Scientist: The target is a ligand-binding SRPBCC domain-containing protein from Flavobacteriaceae.

Target sequence: MIYTFENEQFIKSDIDSVWNYFSNPKHINSLTPTEMHFRTLTTNLPEQIHTDLIISYWVSPLFRIPLKWKTKIISVEKNKSFIDIQIKGPYKKWHHLHTFEKVENGVLMKDIITYELPFGRLGDFVHRIVVKKKVDQLFEFRTKQIQKHFENE

Starting minibinder sequence: MFSEKEIKEMLKEIFIYLFMRKLEDEQLKDAKEDGSDEEEYEILLEQYYKLNRNFPKYMARKLNKQ

Predicted starting complex, target first:
């Protein structure tokens, strides 16, 4: 079954500052909770994302079992949007649209995630009992880290 | 000895564990097919065995801790 997660956050900063923060793949670790043991494996990360950029990670979301996650940037529109997909990892499908809209006194940022778990009904059951909540918690943490970062600017 | 609530939570944890084990099996398979990921395969395998040996103890401790 395909699930959709959406998050929206107002950021009191200019569009260039917001874009430069999120288009730098080095900030991914600071947006992930420490208990997930998120670690970027890709060396020599660029200062900014580009189309066809592949990034690999270790992540241990449950029972400290490490999972490799490999993602690809498939679209970049400077100061507007970018898209990453999973090419190998724990999901059957993962598509993450990031949008940035210049609004009065800041930037409205949106995350639209379309995802599907593997293994049919087992995956849908595990989504219902734990995975949906973990995704919600990840973005609650992300929201706080983003707020903290831009408050200190 | 276990209440109905405790049994339900135990079953949920078991299904989550089975799901994670299936994910790890797929990742071990992918690492073998890629060839270049043999070191990653050994890391995944070591952590998987370590957790598998401790999972029953983890569950017993979790259910006894209120």
């Amino acid at each position: 079954m395909i699930y959709t997660f959406e998050n929206e956050q107002f950021i009191k900063s200019d569009i260039d500052s917001v874009w430069n923060y999120f288009s730098n793949p080095k900030h991914i670790n600071s947006l992930t909770p420490t208990e997930m043991h998120f670690r970027t494996l890709t060396t020599n990360l660029p200062e900014q994302i580009h189309t066809d950029l592949i990034i690999s990670y270790w992540v241990s979301p449950l029972f400290r079992i490490p999972l490799k996650w490999k993602t690809k940037i498939i679209s970049v529109e400077k100061n507007k949007s970018f898209i990453d997909i999973q090419i190998k990892g724990p999901y059957k499908k993962w598509h993450h649209l990031h949008t940035f809209e210049k609004v009065e006194n800041g930037v409205l940022m949106k995350d639209i995630i379309t995802y599907e778990l593997p293994f049919g009904r087992l995956g849908d059951f595990v989504h219902r009992i734990v995975v949906k909540k973990k995704v919600d918690q990840l973005f609650e943490f992300r929201t706080k880290q983003i707020q903290k970062h831009f408050e200190n600017e | 000895m276990f209440s109905e609530k405790e049994i339900k939570e135990m079953l949920k944890e078991i299904f989550i564990y089975l799901f994670m084990r299936k994910l790890e099996d797929e990742q071990l398979k992918d690492a073998k097919e890629d060839g270049s990921d043999e070191e990653e395969y050994e890391i995944l395998l070591e952590q998987y065995y370590k957790l598998n040996r401790n999972f029953p103890k983890y569950m017993a401790r979790k259910l006894n801790k209120q």

Colleague: Every structure and outcome here is predicted by a model, not measured in an experiment.

Scientist: Compared with the starting binder, does the L23M+Q27V candidate bind better?

Colleague: No, predicted binding declines sharply, so the start remains the incumbent. Binder L23 sits against target L67, P90 and F119, while binder Q27 hydrogen-bonds to the backbone of target K68. Valine's side chain cannot make that bond, which may matter, but the candidate cannot be placed reliably enough to show new contacts.

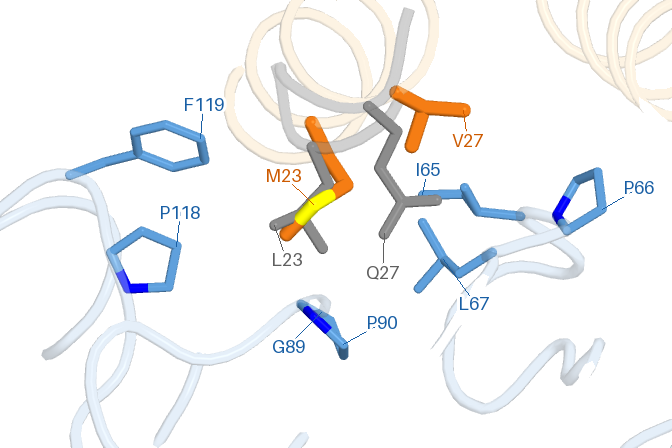
L23M+Q27V near target L67, P90 and F119, with old side chains gray, new ones orange and target residues blue. The close-ups each come from a single predicted structure, whose polar contacts are dashed; some don't hold up in repeat predictions, and the text doesn't count them.

Scientist: If I14R+F15A+E24L were made, would binding suffer?

Colleague: No, it is predicted to improve, and this becomes the incumbent. On the binder's first helix, position 14 has no lasting contact either way, and alanine at 15 still meets target F125. Leucine at 24 keeps glutamate's contact with target I65 and adds L67. It plausibly suits these hydrophobic neighbours better, though its effect is not isolated.

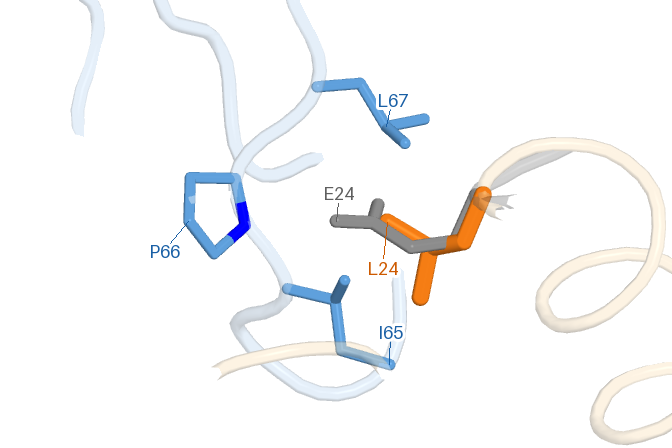
E24L beside target I65, P66 and L67.

Scientist: How would you rate L24Q+E26L+Q27N?

Colleague: Harmful, most likely, by the prediction. Glutamine at 24 only grazes the patch leucine covered, while position 26 stays against target F119. The shorter asparagine at 27 keeps the hydrogen bond to target K68 but no longer packs against that residue. Looser packing may explain the decline.

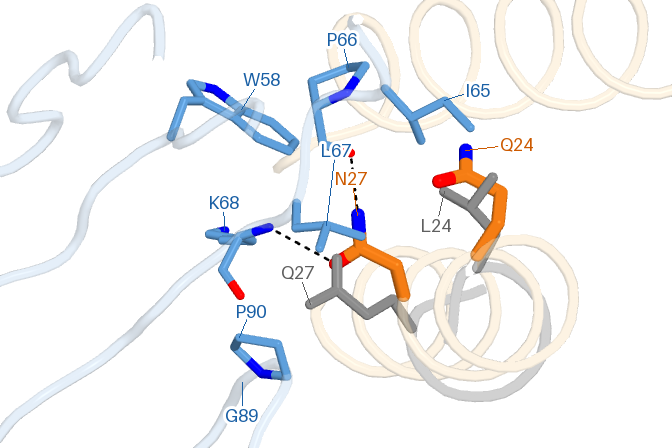
Q27N and L24Q near target I65, L67 and K68.

Scientist: Does K12E+L18K give better affinity than the incumbent has?

Colleague: No, predicted affinity is about equal, so neither mutation is kept. Binder position 12 touches target I129 with either charge. Lysine at 18 rests on target L122, which leucine only brushed, without evident benefit.

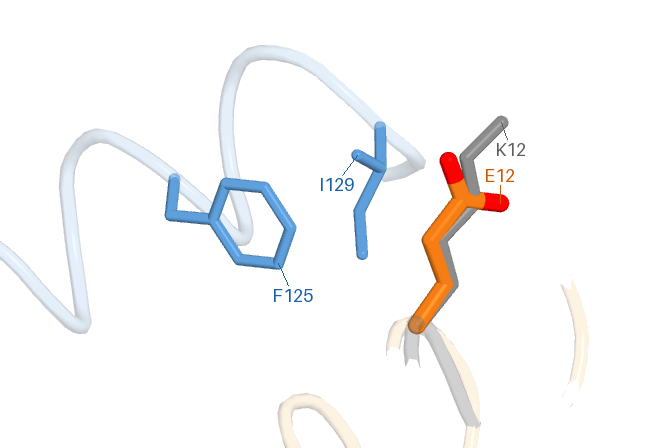
K12E beside target F125 and I129.

Scientist: Does the K12E+A15F version improve on the incumbent?

Colleague: No, modelled binding is on a par. Binder position 12 again stays on target I129, and phenylalanine at 15 reaches target L122 as well as F125. A large side chain seems unnecessary there, and the incumbent keeps its alanine.

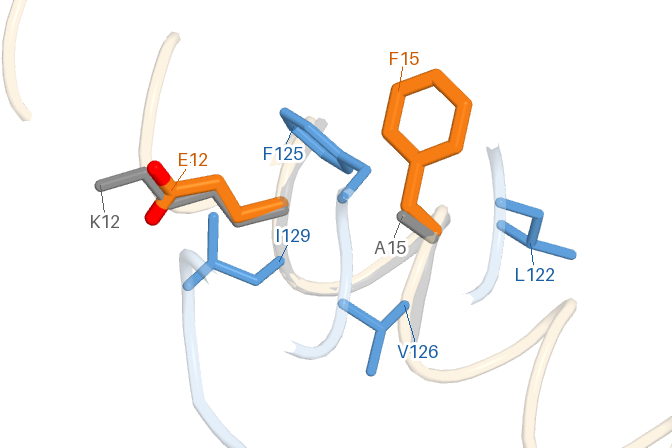
A15F and K12E near target L122, F125 and I129.

Scientist: Would binding suffer with E13D+Q47N+F55Y?

Colleague: No, it is expected to hold steady, leaving the incumbent in place. On the binder's second helix, asparagine at 47 keeps glutamine's contact with target P66, adds a hydrogen bond to its backbone and reaches target I65. Binder position 13 still skims target F63, while position 55 loses its faint contact with it. The extra bond brings no evident net gain.

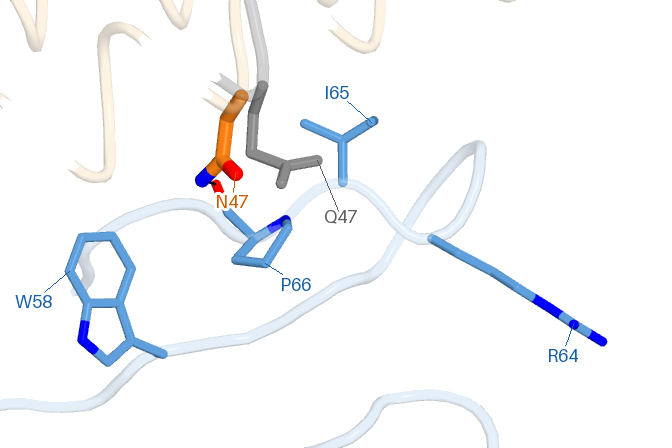
Q47N beside target I65 and P66.

Scientist: What is your rating of I16L+K22L+L51V?

Colleague: Probably harmful, as computed binding falls. Leucine at 16 trades target L62 for V126, leucine at 22 loses target L122, and the smaller valine at 51 loses target F63. Binder L23 also leaves target L67. All the new residues are hydrophobic, which suggests that shape matters too on this oily surface.

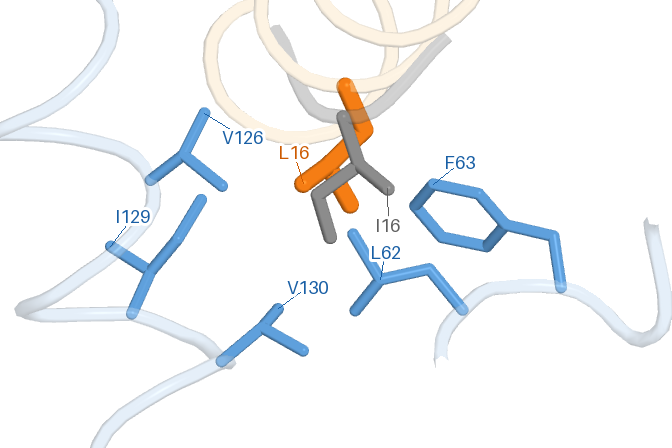
I16L among target L62, F63, V126, I129 and V130.

Scientist: Does F19W+L23I+Q47R have better affinity than the incumbent?

Colleague: No, predicted affinity is poorer. Tryptophan at 19 keeps most of phenylalanine's partners and hydrogen-bonds to the backbone of target P118, a residue that isoleucine at 23 now touches too. Arginine at 47 adds a bond to the backbone of target R64. However, binder E40 stops packing against target K68, and binder I43 leaves target W58. These mixed changes do not clearly explain the decline.

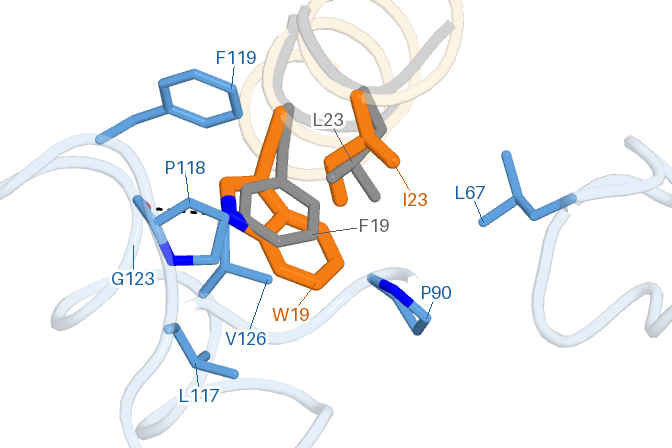
F19W and L23I near target L67, P90, P118 and F119.

Scientist: Is binding improved in the F2L+A15H+K22A candidate?

Colleague: No, it is predicted to be level, so the incumbent stays. Binder position 2, in a loop, makes no stable contact before or after. Histidine at 15 gains target L122, while alanine at 22 loses it but retains target F119. The changes may offset each other, or each may matter little.

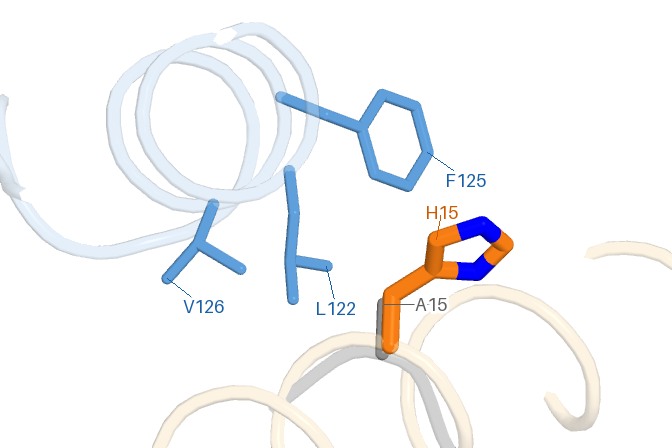
A15H beside target L122, F125 and V126.

Scientist: If F19L+L23M+F55V were made, would binding suffer?

Colleague: Yes, modelled binding suffers. Binder F19 spans target L117, P118, F119, L122, G123 and V126, and leucine gives up L117, P118 and G123. Methionine at 23 exchanges target F119 for P118, and valine at 55 loses a marginal touch on target F63. Reduced coverage at 19 is a plausible contributor.

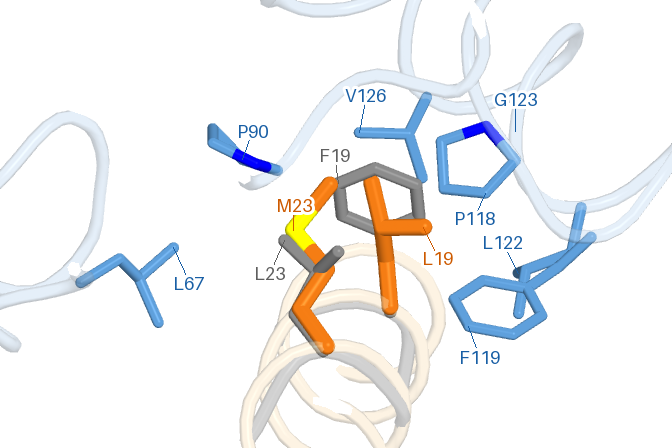
F19L and L23M near target P90, P118, F119 and V126.

Scientist: How does A15Q+L23F+E40Q rate?

Colleague: Very harmful, according to the prediction. Glutamine at 40 loses glutamate's salt bridge to target K68 and its contact with target W58. Phenylalanine at 23 keeps leucine's partners, but binder L24 and Q27 come away from target L67, perhaps displaced by the ring. Glutamine at 15 adds target L122. Lost charge, crowding or both could be responsible.

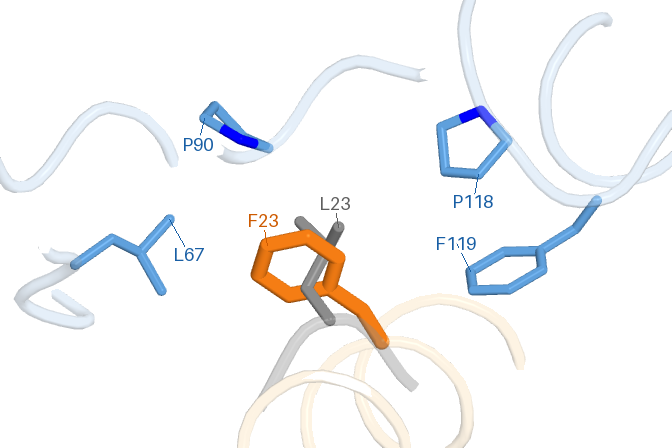
L23F among target L67, P90, P118 and F119.

Scientist: Does F19T+Q27L+I43Y give better affinity?

Colleague: No, predicted affinity is far poorer, and no trustworthy bound arrangement emerges. The mutations remove the broad ring of binder F19 and the hydrogen-bonding amide of binder Q27, and enlarge the side chain that met target W58. Any of these could contribute.

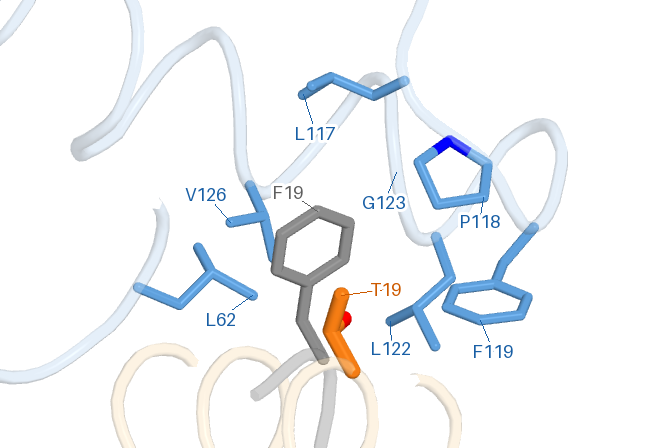
F19T near target L117, P118, F119 and V126.

Scientist: Compared with the incumbent, does K22N+I43L bind better?

Colleague: No, computed binding is comparable, and neither mutation carries forward. Asparagine at 22 keeps target F119 but drops L122, and leucine at 43 lies against target W58 as isoleucine did. The reach of binder K22 again looks dispensable.

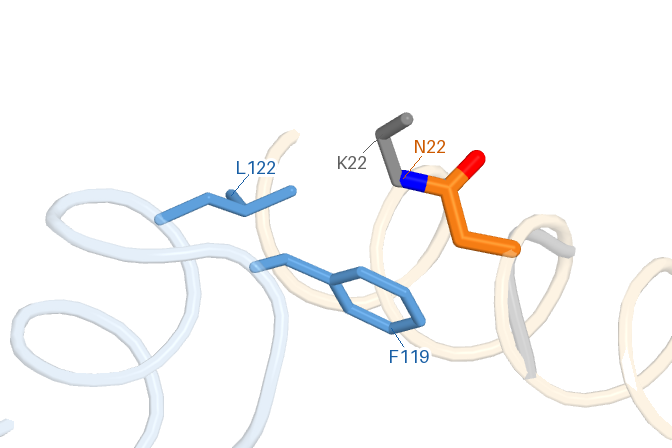
K22N beside target F119 and L122.

Scientist: Would A15V+D34W+F55L hurt binding?

Colleague: Yes, binding is expected to suffer. Tryptophan at binder loop position 34 replaces a salt bridge to target K88 with simple packing. Valine at 15 stays on target F125, position 55 loses its slight contact, and binder F19 slips off target L117. Losing the charge pair may be part of the cost.

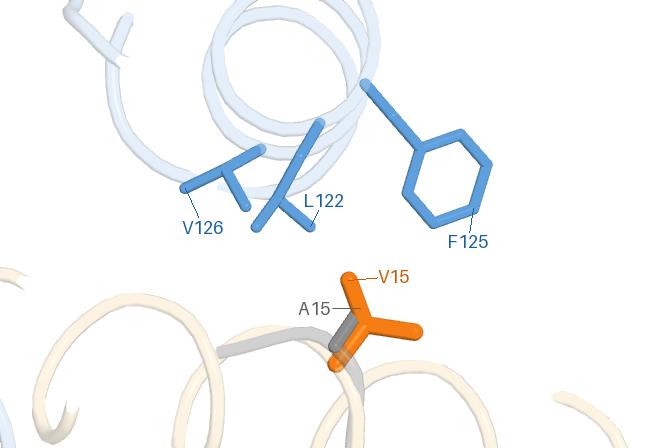
A15V beside target L122, F125 and V126.

Scientist: How would you rate K12E+P56N?

Colleague: Beneficial, most likely: predicted binding improves, making this the incumbent. Binder position 12 stays on target I129, position 56 has no persistent contact either way, and binder E40 gains a salt bridge to target K88. Since K12E brings no gain in its earlier pairings, removing a proline from the second helix may help by letting it settle differently. That remains an inference.

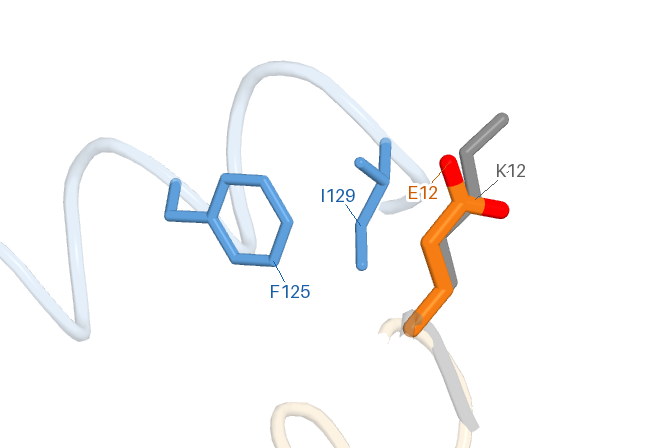
K12E near target F125 and I129.

Scientist: Does E13P+I16Q+E40D give better affinity than this incumbent?

Colleague: No, modelled affinity is much poorer. Proline at 13 removes a salt bridge to target R64 and may distort the first helix. Glutamine at 16 puts a polar group where isoleucine met target I129 and V130. The shorter aspartate at 40 still pairs with target K68 but loses target K88 and W58. Their separate effects are unknown.

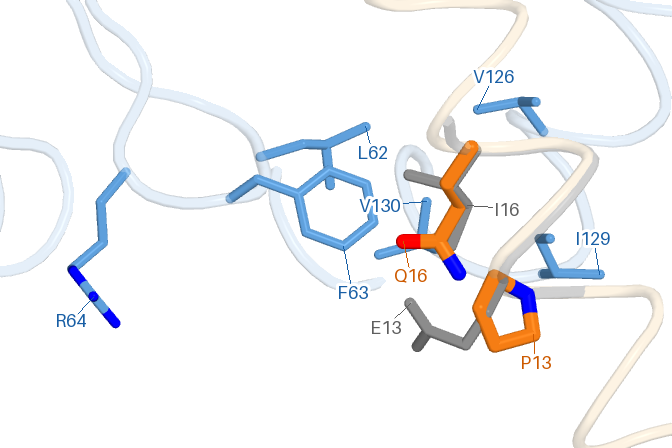
I16Q and E13P near target F63, R64, I129 and V130.

Scientist: Which design is best overall?

Colleague: The one carrying I14R+F15A+E24L and K12E+P56N. It is predicted to bind far better than the start, with a confidently modelled interface.

Its sequence: MFSEKEIKEMLEERAIYLFMRKLLDEQLKDAKEDGSDEEEYEILLEQYYKLNRNFNKYMARKLNKQ

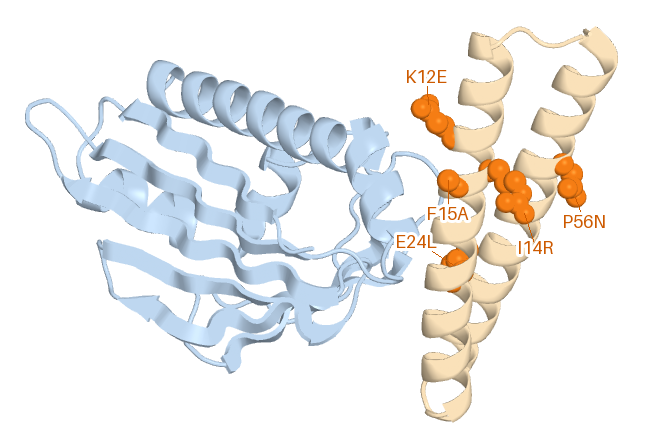
The final complex, with the target pale blue, the binder pale orange and side chains that differ from the start as orange spheres.

Scientist: What does this target want from a binder?

Colleague: The predictions favor a closely fitted hydrophobic face on the first helix. Binder I16 meets target I129 and V130, binder F19 covers the target patch around P118, F119 and V126, and binder L23 meets target L67, P90 and F119. Binder M20 and L24 extend that face over target L62, I65 and L67. From the second helix, binder I43 and L44 cover target W58, and binder L51 meets target I65.

Around this core, they favor polar side chains with enough reach: glutamine at 27 for the backbone of target K68, glutamate at 40 for target K68 and K88, and glutamate at 13 for target R64. Binder positions 12, 15 and 22 appear more permissive.

Because the mutations come in groups, individual warnings are tentative. Still, the predictions favor keeping binder I16, F19, L23, Q27 and E40, since every candidate that alters one fares worse. They argue against reshaping that core, making it polar, or giving up salt bridges to the target's lysines.